Shaping a nanobody against an archaeal GRAM domain-containing protein

The starting design was a nanobody of 118 residues, modelled against a GRAM domain-containing protein from a Thermoplasmata archaeon. All structures and binding effects described here were computed, and none was measured. Residues are numbered sequentially along each chain, without an antibody numbering scheme.

Target sequence: MDEFVLWEGKANLKMGIVKIAGELTITNKKLSFKSLSKEIEIKMRDIIRVEIVKKIIKRIKIETANQQYLFFVPRPENVFSLIKNFAGKKEGL

Starting nanobody sequence: QVQLQESGGGLVQAGGSLRLSCAASGTTDSIILMGWYRQAPGKEREFVATILFNGFTNYADSVKGRFTISRDNAKNTVYLQMNSLKPEDTAVYYCAVYVDSPGPKGYWGQGTQVTVSS

Co-folded model of the target and the binder:
Amino acid sequence: MDEFVLWEGKANLKMGIVKIAGELTITNKKLSFKSLSKEIEIKMRDIIRVEIVKKIIKRIKIETANQQYLFFVPRPENVFSLIKNFAGKKEGL
Amino acid sequence: QVQLQESGGGLVQAGGSLRLSCAASGTTDSIILMGWYRQAPGKEREFVATILFNGFTNYADSVKGRFTISRDNAKNTVYLQMNSLKPEDTAVYYCAVYVDSPGPKGYWGQGTQVTVSS
Repeated sequence: MDEFVLWEGKANLKMGIVKIAGELTITNKKLSFKSLSKEIEIKMRDIIRVEIVKKIIKRIKIETANQQYLFFVPRPENVFSLIKNFAGKKEGL
Repeated sequence: QVQLQESGGGLVQAGGSLRLSCAASGTTDSIILMGWYRQAPGKEREFVATILFNGFTNYADSVKGRFTISRDNAKNTVYLQMNSLKPEDTAVYYCAVYVDSPGPKGYWGQGTQVTVSS
């Protein structure tokens, strides 16, 4: 079963009032966010909803059964469209 | 079964340009994403650029502003225009596609060598 990197780039993860800078890697199976202080993995199959939250600065909201994540990324419409195509799908065997 | 045919690699002087092509055949399924990856000797394969079926693109930081990915959906072909080439761009370049299929979904090409001389 092949895993493909679909997107890599800098991102900020919002945690309450704090933004944590890191690198976000998106594959067909997951989002992986890594920073100096935090590592987060979000499986595509666990994503219930993805949306663009339109405030002063657009951000991508990713919802799972247990948690919500807010990411600031460059060109959020492109990243949103990418995640939308893979979110909630069971990846092969 | 998807088959990928790459072309356009070669030897070029630094500052020069090359255009890679990759044609996908053997499927009637929608090709969601096409992309380019590269592997230099002694290094891991790295992401270069991807393009979605709707034309949205993403690039590795190391190639932004120099490389342009595009696709022709009628021909199921992805292109990589590589400008302002540097010796650090020397690698085997692989095309990959991800299809919307109930069976196997991801496919790699055989690779094409790009060599940039100083």

The nanobody lay across the target's N-terminal segment and a helix near its C-terminus. Its Tyr37 and Thr50 hydrogen-bonded to the backbone of target Val5 and Leu6, while its Ala96, Tyr98 and Trp108 gathered around target Phe4. Binder Ile32 in CDR1, and Leu52 and Phe56 in CDR2, rested against the helix. Each round altered the best design so far, called the incumbent.

The first round introduced p.Thr50Tyr/p.Gly106Tyr, which produced far looser predicted binding than the starting design. Binder Thr50 in CDR2 had nestled against target Leu6 and bonded to its backbone, whereas Gly106 in CDR3 had only grazed target Asp2 and Phe4. The variant could not be placed reliably on the target. Either new ring might have crowded the interface, and the pair was discarded.

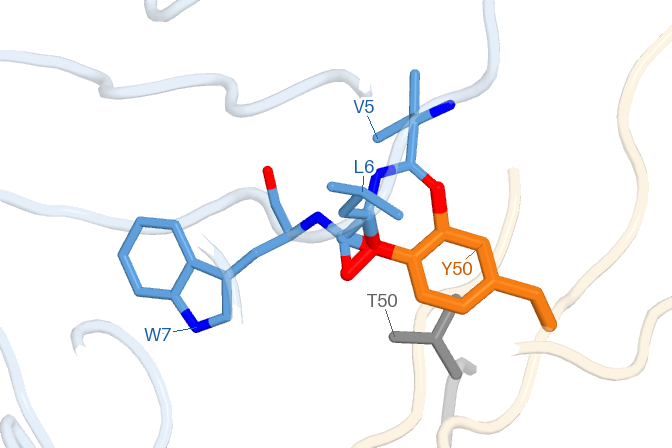
The p.Thr50Tyr substitution near target Val5, Leu6 and Trp7, with the old side chain gray, the new one orange and target residues blue. Each close-up shows one of several predicted models, with close polar atoms joined by dashes; the text follows the consensus of the predictions, so the two can differ.

The next pair, p.Phe56Tyr/p.Asp100Arg, was a gain for predicted binding. Binder Phe56 had leaned on target Glu77, Asn78 and Ser81. Tyr56 instead hydrogen-bonded to target Trp7 and lay against Trp7, Arg75, Asn78 and Val79. In CDR3, where Asp100 had made no lasting contact, Arg100 bonded to target Asn85, although it also approached the like charge of Lys89. Either substitution could have supplied the benefit, and both entered the incumbent.

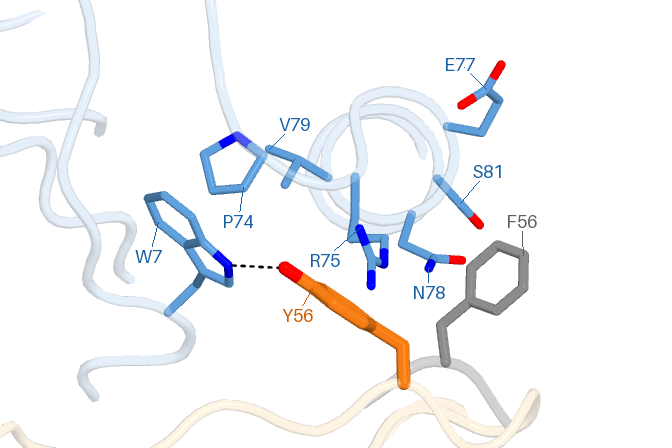
The p.Phe56Tyr substitution among target Trp7, Arg75, Glu77, Asn78, Val79 and Ser81.

Under p.Gly103Ser, the interface was predicted to become weaker. Binder Gly103 in CDR3 had brushed target Gly92, and serine found no steady partner. The neighbouring Pro104 lost its contact with target Phe86, and Tyr56 its contact with Val79. Glycine permits backbone angles that other residues resist, so serine may have distorted the loop. Glycine stayed.

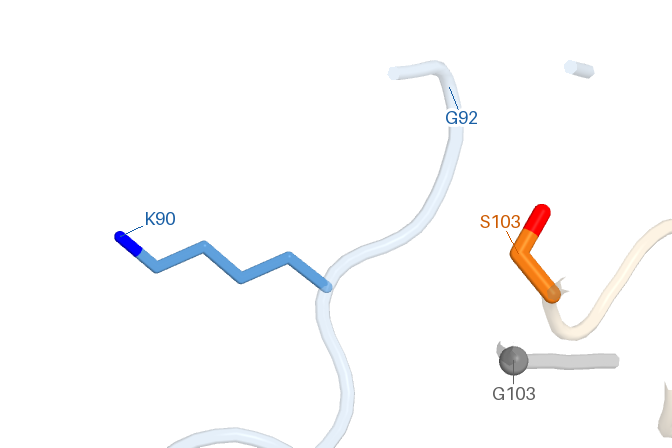
The p.Gly103Ser substitution near target Lys90 and Gly92.

Compared with the incumbent, p.Tyr56Asn produced looser predicted binding. Asparagine touched and hydrogen-bonded to target Asn78 but gave up the tyrosine's contacts with Trp7, Arg75 and Val79. A short polar side chain apparently could not replace a ring that spanned the gap between strand and helix, and Tyr56 was retained.

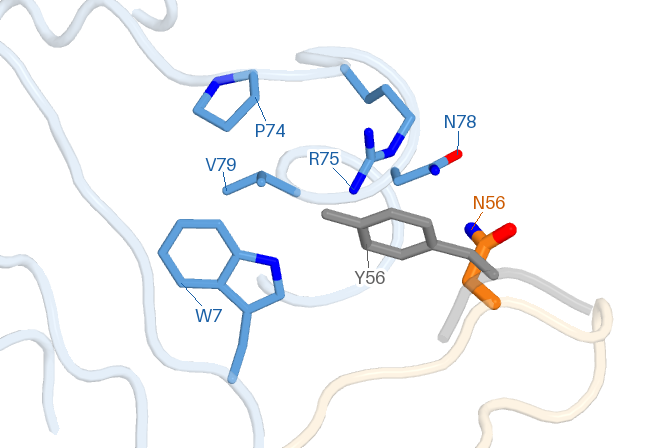
The p.Tyr56Asn substitution beside target Trp7, Arg75, Asn78 and Val79.

The substitution p.Thr50Ile was a loss for predicted binding. Isoleucine is branched like threonine but lacks its hydroxyl. The hydrogen bond to the backbone of target Leu6 vanished, and Ile50 only skimmed Val5, Leu6 and Leu82. The nanobody shifted, making some new contacts but losing the bond between its Tyr56 and target Trp7. Thr50, which probably helped fix the binder's position, was kept.

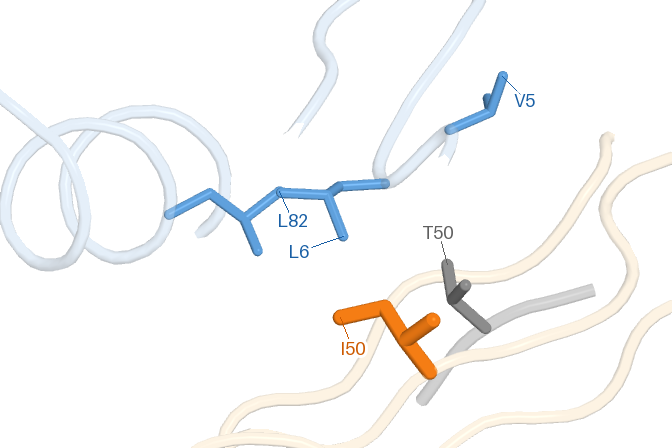
The p.Thr50Ile substitution near target Val5, Leu6 and Leu82.

Under p.Tyr56Phe/p.Tyr98Leu/p.Pro104Ile, the modelled interface became stronger. Phe56 gave up the bond to target Trp7 and settled against Asn78 and Ser81. In CDR3, Leu98 kept the tyrosine's contacts with target Phe4 and Phe86 but not Asn28. Ile104 touched Phe86, as proline had, without the proline's contact with Lys89 or backbone bond to Gly92. Although binder Tyr37, Phe47 and Leu52 picked up contacts, the changes did not clearly explain the gain. All three substitutions were carried forward.

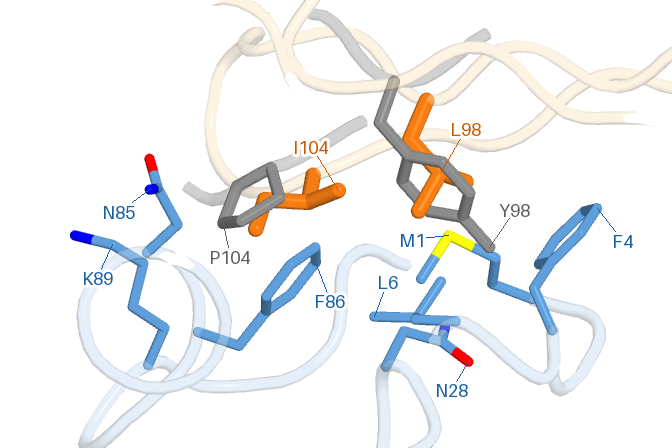
The p.Tyr98Leu and p.Pro104Ile substitutions near target Phe4, Asn28, Phe86 and Lys89.

Against this new incumbent, p.Leu98Trp produced tighter predicted binding. Leucine had reached target Phe4 and Phe86, and the larger indole ring added Met1 and Leu6. Elsewhere, binder Arg45 formed a salt bridge with target Asp2, and Leu33 met Leu82. Tryptophan probably covered the hydrophobic patch between the N-terminal segment and the helix more fully, and it joined the incumbent.

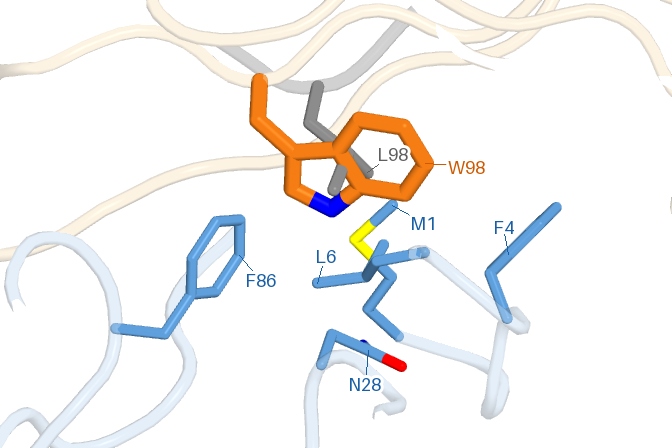
The p.Leu98Trp substitution among target Met1, Phe4, Leu6 and Phe86.

The substitution p.Thr50Met amounted to a large loss for predicted binding. Methionine reached target Leu82 but surrendered both the contact with Leu6 and the bond to its backbone. Binder Leu33 lost Leu82, and the Arg45 salt bridge disappeared. As with isoleucine, extra hydrophobic bulk seemed a poor exchange for a well-placed hydroxyl, so the incumbent stood.

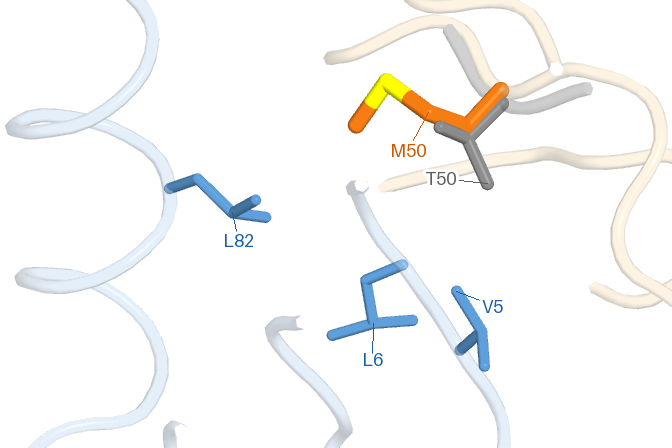
The p.Thr50Met substitution near target Val5, Leu6 and Leu82.

Under p.Thr50Tyr, this time alone, the interface was predicted to become much weaker. No dependable binding arrangement emerged to replace the one in which threonine held target Leu6. Tyrosine has a hydroxyl too, but carries it at the end of a long, rigid side chain that presumably did not fit. This suggested that Tyr50 could by itself have accounted for the first round's result. Threonine again remained.

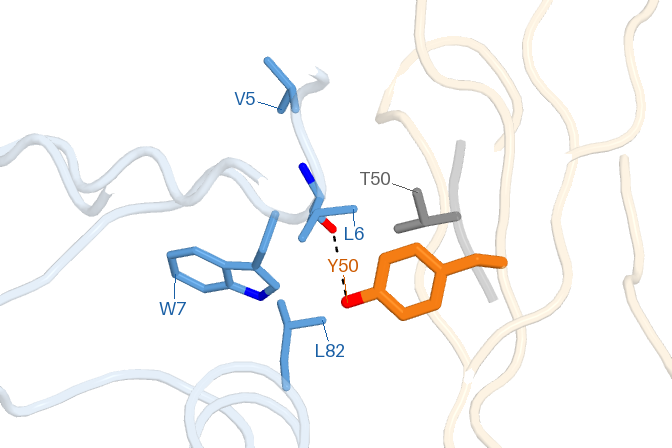
The p.Thr50Tyr substitution beside target Val5, Leu6, Trp7 and Leu82.

Relative to the incumbent, p.Phe56Tyr gave tighter predicted binding. Phenylalanine had by then been touching only target Asn78, whereas tyrosine recovered the hydrogen bond to Trp7 and the contacts with Trp7, Arg75 and Val79. This single substitution isolated the value of the hydroxyl and implied that the earlier triple substitution had gained despite removing it. Tyr56 was adopted.

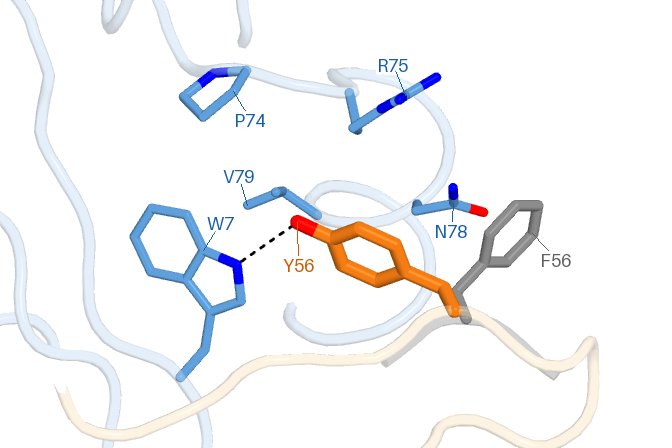
The p.Phe56Tyr substitution among target Trp7, Arg75, Asn78 and Val79.

The pair p.Tyr56His/p.Tyr107Phe was a large loss for predicted binding. His56 behaved like the earlier asparagine, touching and bonding to target Asn78 while abandoning Trp7, Arg75 and Val79. Binder position 107 in CDR3 had no regular target contact before or after. The shorter reach of histidine was therefore the likelier cause, though it was not tested alone. Neither substitution was kept.

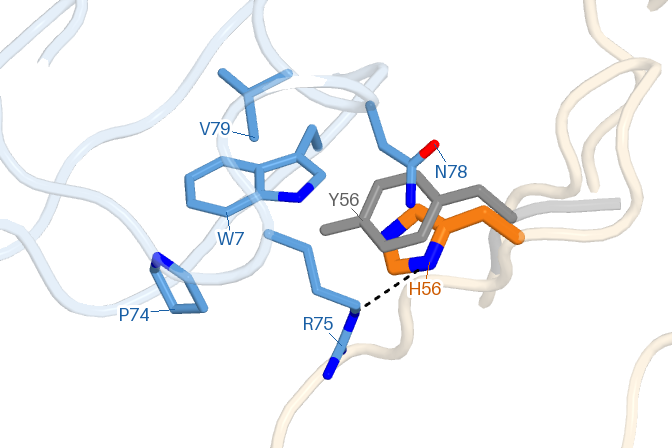
The p.Tyr56His substitution near target Trp7, Arg75, Asn78 and Val79.

Under p.Leu52Ser/p.Phe53Leu, the computed interface became weaker. Binder Leu52 had rested on target Leu82, and its CDR2 neighbour Phe53 had lightly touched Ser81 and Asn85. Neither replacement maintained contact, and binder Asn54 lost its hydrogen bond to target Asn78. The smaller side chains probably loosened the hold of CDR2 on the helix, and both were set aside.

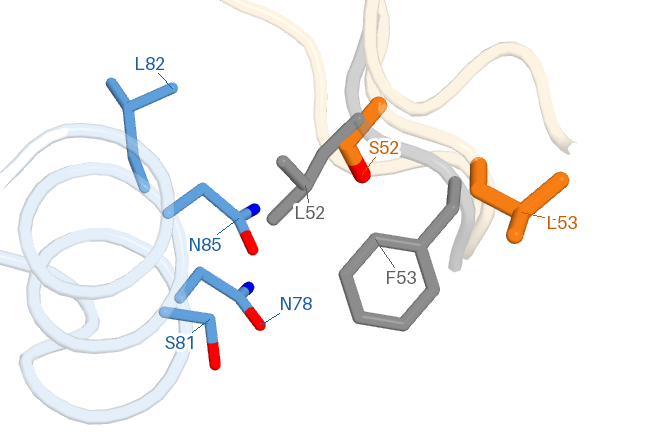
The p.Leu52Ser and p.Phe53Leu substitutions facing target Asn78, Ser81, Leu82 and Asn85.

Compared with the incumbent, p.Thr57Ala/p.Trp98Phe produced roughly equivalent predicted binding. Binder position 57 in CDR2 had no steady target partner with either residue. Phe98 lost a hydrogen bond that tryptophan had made to target Glu91, but kept Phe4, Leu6 and Phe86 and added Met1 and Asn28. The hydrophobic patch thus appeared to accept either ring. With no clear advantage, the incumbent was unchanged.

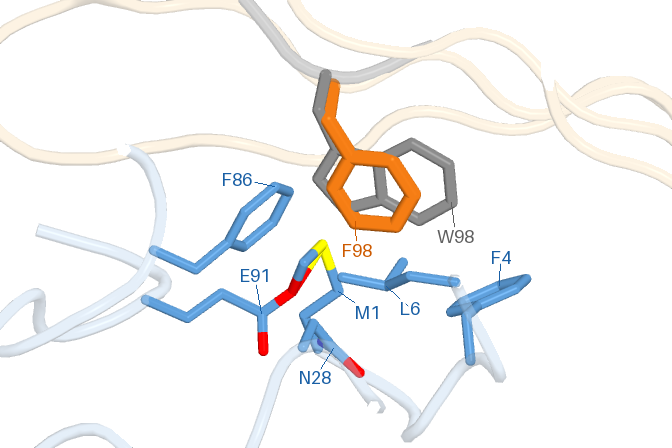
The p.Trp98Phe substitution among target Met1, Phe4, Leu6, Asn28, Phe86 and Glu91.

The CDR1 substitution p.Leu33Pro was a large loss for predicted binding. Leucine had bridged target Leu6 on the strand and Leu82 on the helix, whereas proline touched only Phe86. Proline also restricts the backbone and lacks an amide hydrogen, so it may have disturbed the loop as well as removing hydrophobic contact. Leu33 was retained.

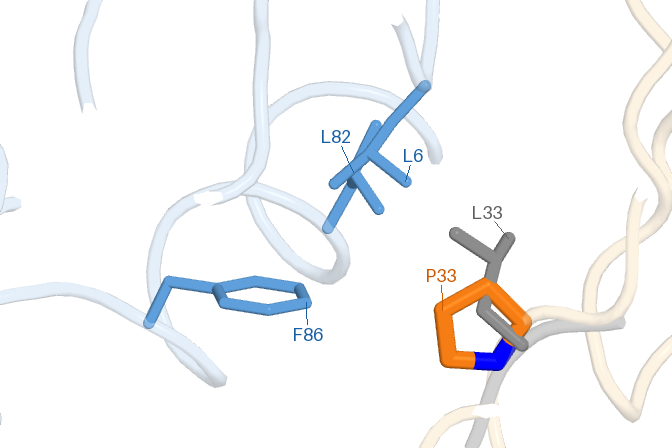
The p.Leu33Pro substitution near target Leu6, Leu82 and Phe86.

Under p.Ile32Tyr, the interface was predicted to become neither stronger nor weaker. Binder Ile32 had simply rested against target Asn85. Tyrosine touched Leu82 and Asn85, and hydrogen-bonded to Ser81, Asn85 and the backbone of Ser81 and Leu82. The richer contacts did not explain the flat result, although new hydrogen bonds often merely replace bonds to water. Isoleucine stayed.

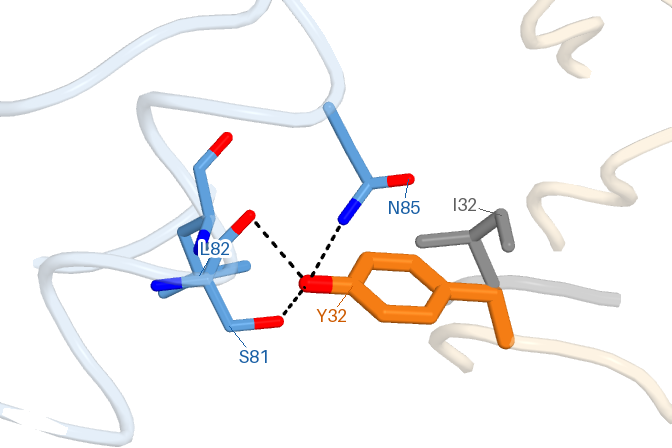
The p.Ile32Tyr substitution beside target Ser81, Leu82 and Asn85.

Set against the incumbent, p.Leu52Phe/p.Asn58Gly produced far looser predicted binding. Phe52 kept the leucine's contact with target Leu82 and added Trp7 and Asn78. Binder Asn58 had lain against Trp7 and bonded to the backbone of Glu8, but glycine scarcely reached either. The nanobody moved, bringing its Asp61 near the like charges of target Glu8 and Glu23, and parting its Leu33 from Leu82. Added bulk, a lost anchor or both could have been responsible, and the pair was dropped.

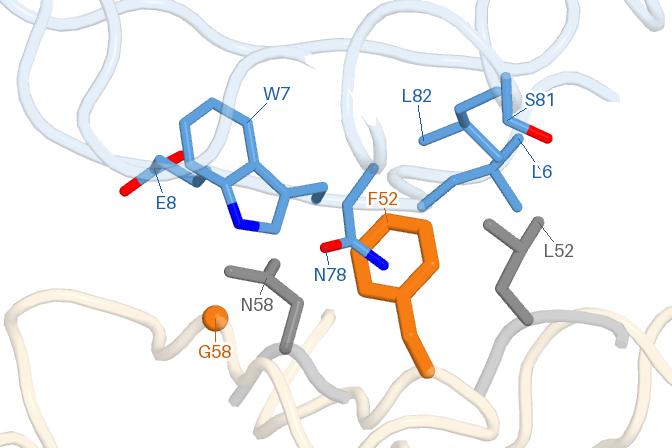
The p.Leu52Phe and p.Asn58Gly substitutions near target Trp7, Glu8, Asn78 and Leu82.

The combination p.Leu33Lys/p.Leu52Tyr/p.Tyr107Ser was a large loss for predicted binding. No trustworthy placement was obtained, so new contacts could not be assigned. Both binder leucines had touched target Leu82, and Leu33 had also touched Leu6, whereas Tyr107 had no stable partner. A charge and a larger ring in this hydrophobic area were plausible causes, but their effects could not be separated. The incumbent stood.

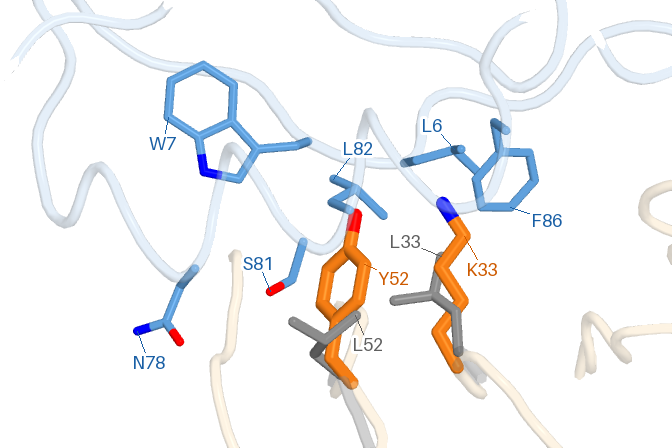
The p.Leu33Lys and p.Leu52Tyr substitutions, with the variant laid onto the earlier design's pose, near target Leu6, Trp7, Leu82 and Phe86.

The best design overall was thus the incumbent established in the tenth round, which differed from the start by p.Phe56Tyr/p.Tyr98Trp/p.Asp100Arg/p.Pro104Ile. Its predicted binding was far better than that of the starting design, and its interface was modelled with confidence.

Final nanobody sequence: QVQLQESGGGLVQAGGSLRLSCAASGTTDSIILMGWYRQAPGKEREFVATILFNGYTNYADSVKGRFTISRDNAKNTVYLQMNSLKPEDTAVYYCAVWVRSPGIKGYWGQGTQVTVSS

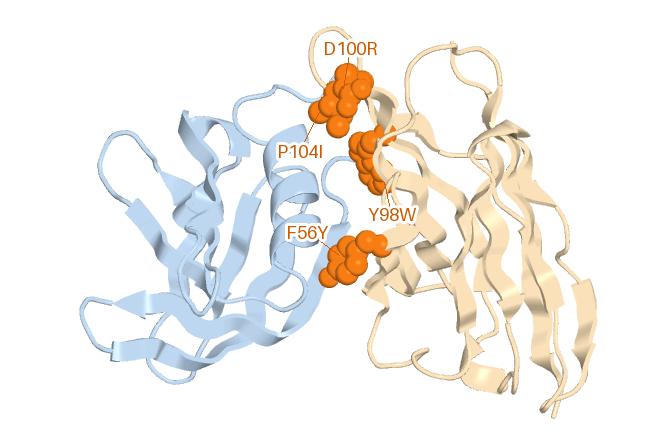
The final complex, with the target pale blue, the binder pale orange and the side chains that differ from the start shown as orange spheres.

The predictions favored a binder that gripped the backbone of the target's N-terminal segment while covering the hydrophobic surface formed by Phe4, Leu6, Leu82 and Phe86. Binder Arg45, Tyr37, Thr50 and Asn58 supplied the backbone bonds, to target Glu3, Val5, Leu6 and Glu8 respectively. Position 50 was best served by small, polar threonine, position 56 by a tyrosine able to reach target Trp7, and position 98 by a large hydrophobic ring, tryptophan or probably phenylalanine. Leucines at 33 and 52 suited target Leu82. Ile104 lay against target Asn85 and Phe86, but neither it nor Arg100, which had no listed contact in the final model, was tested alone.

The predictions disfavored larger side chains at binder position 50, shorter polar ones at 56, proline at 33 and serine in place of Gly103. Combinations that put a charge at 33, resized Leu52 or removed the Asn58 side chain also fared poorly. Extra hydrogen bonds from position 32 brought no predicted benefit, so keeping the existing anchors and hydrophobic fit appeared to matter more than adding contacts.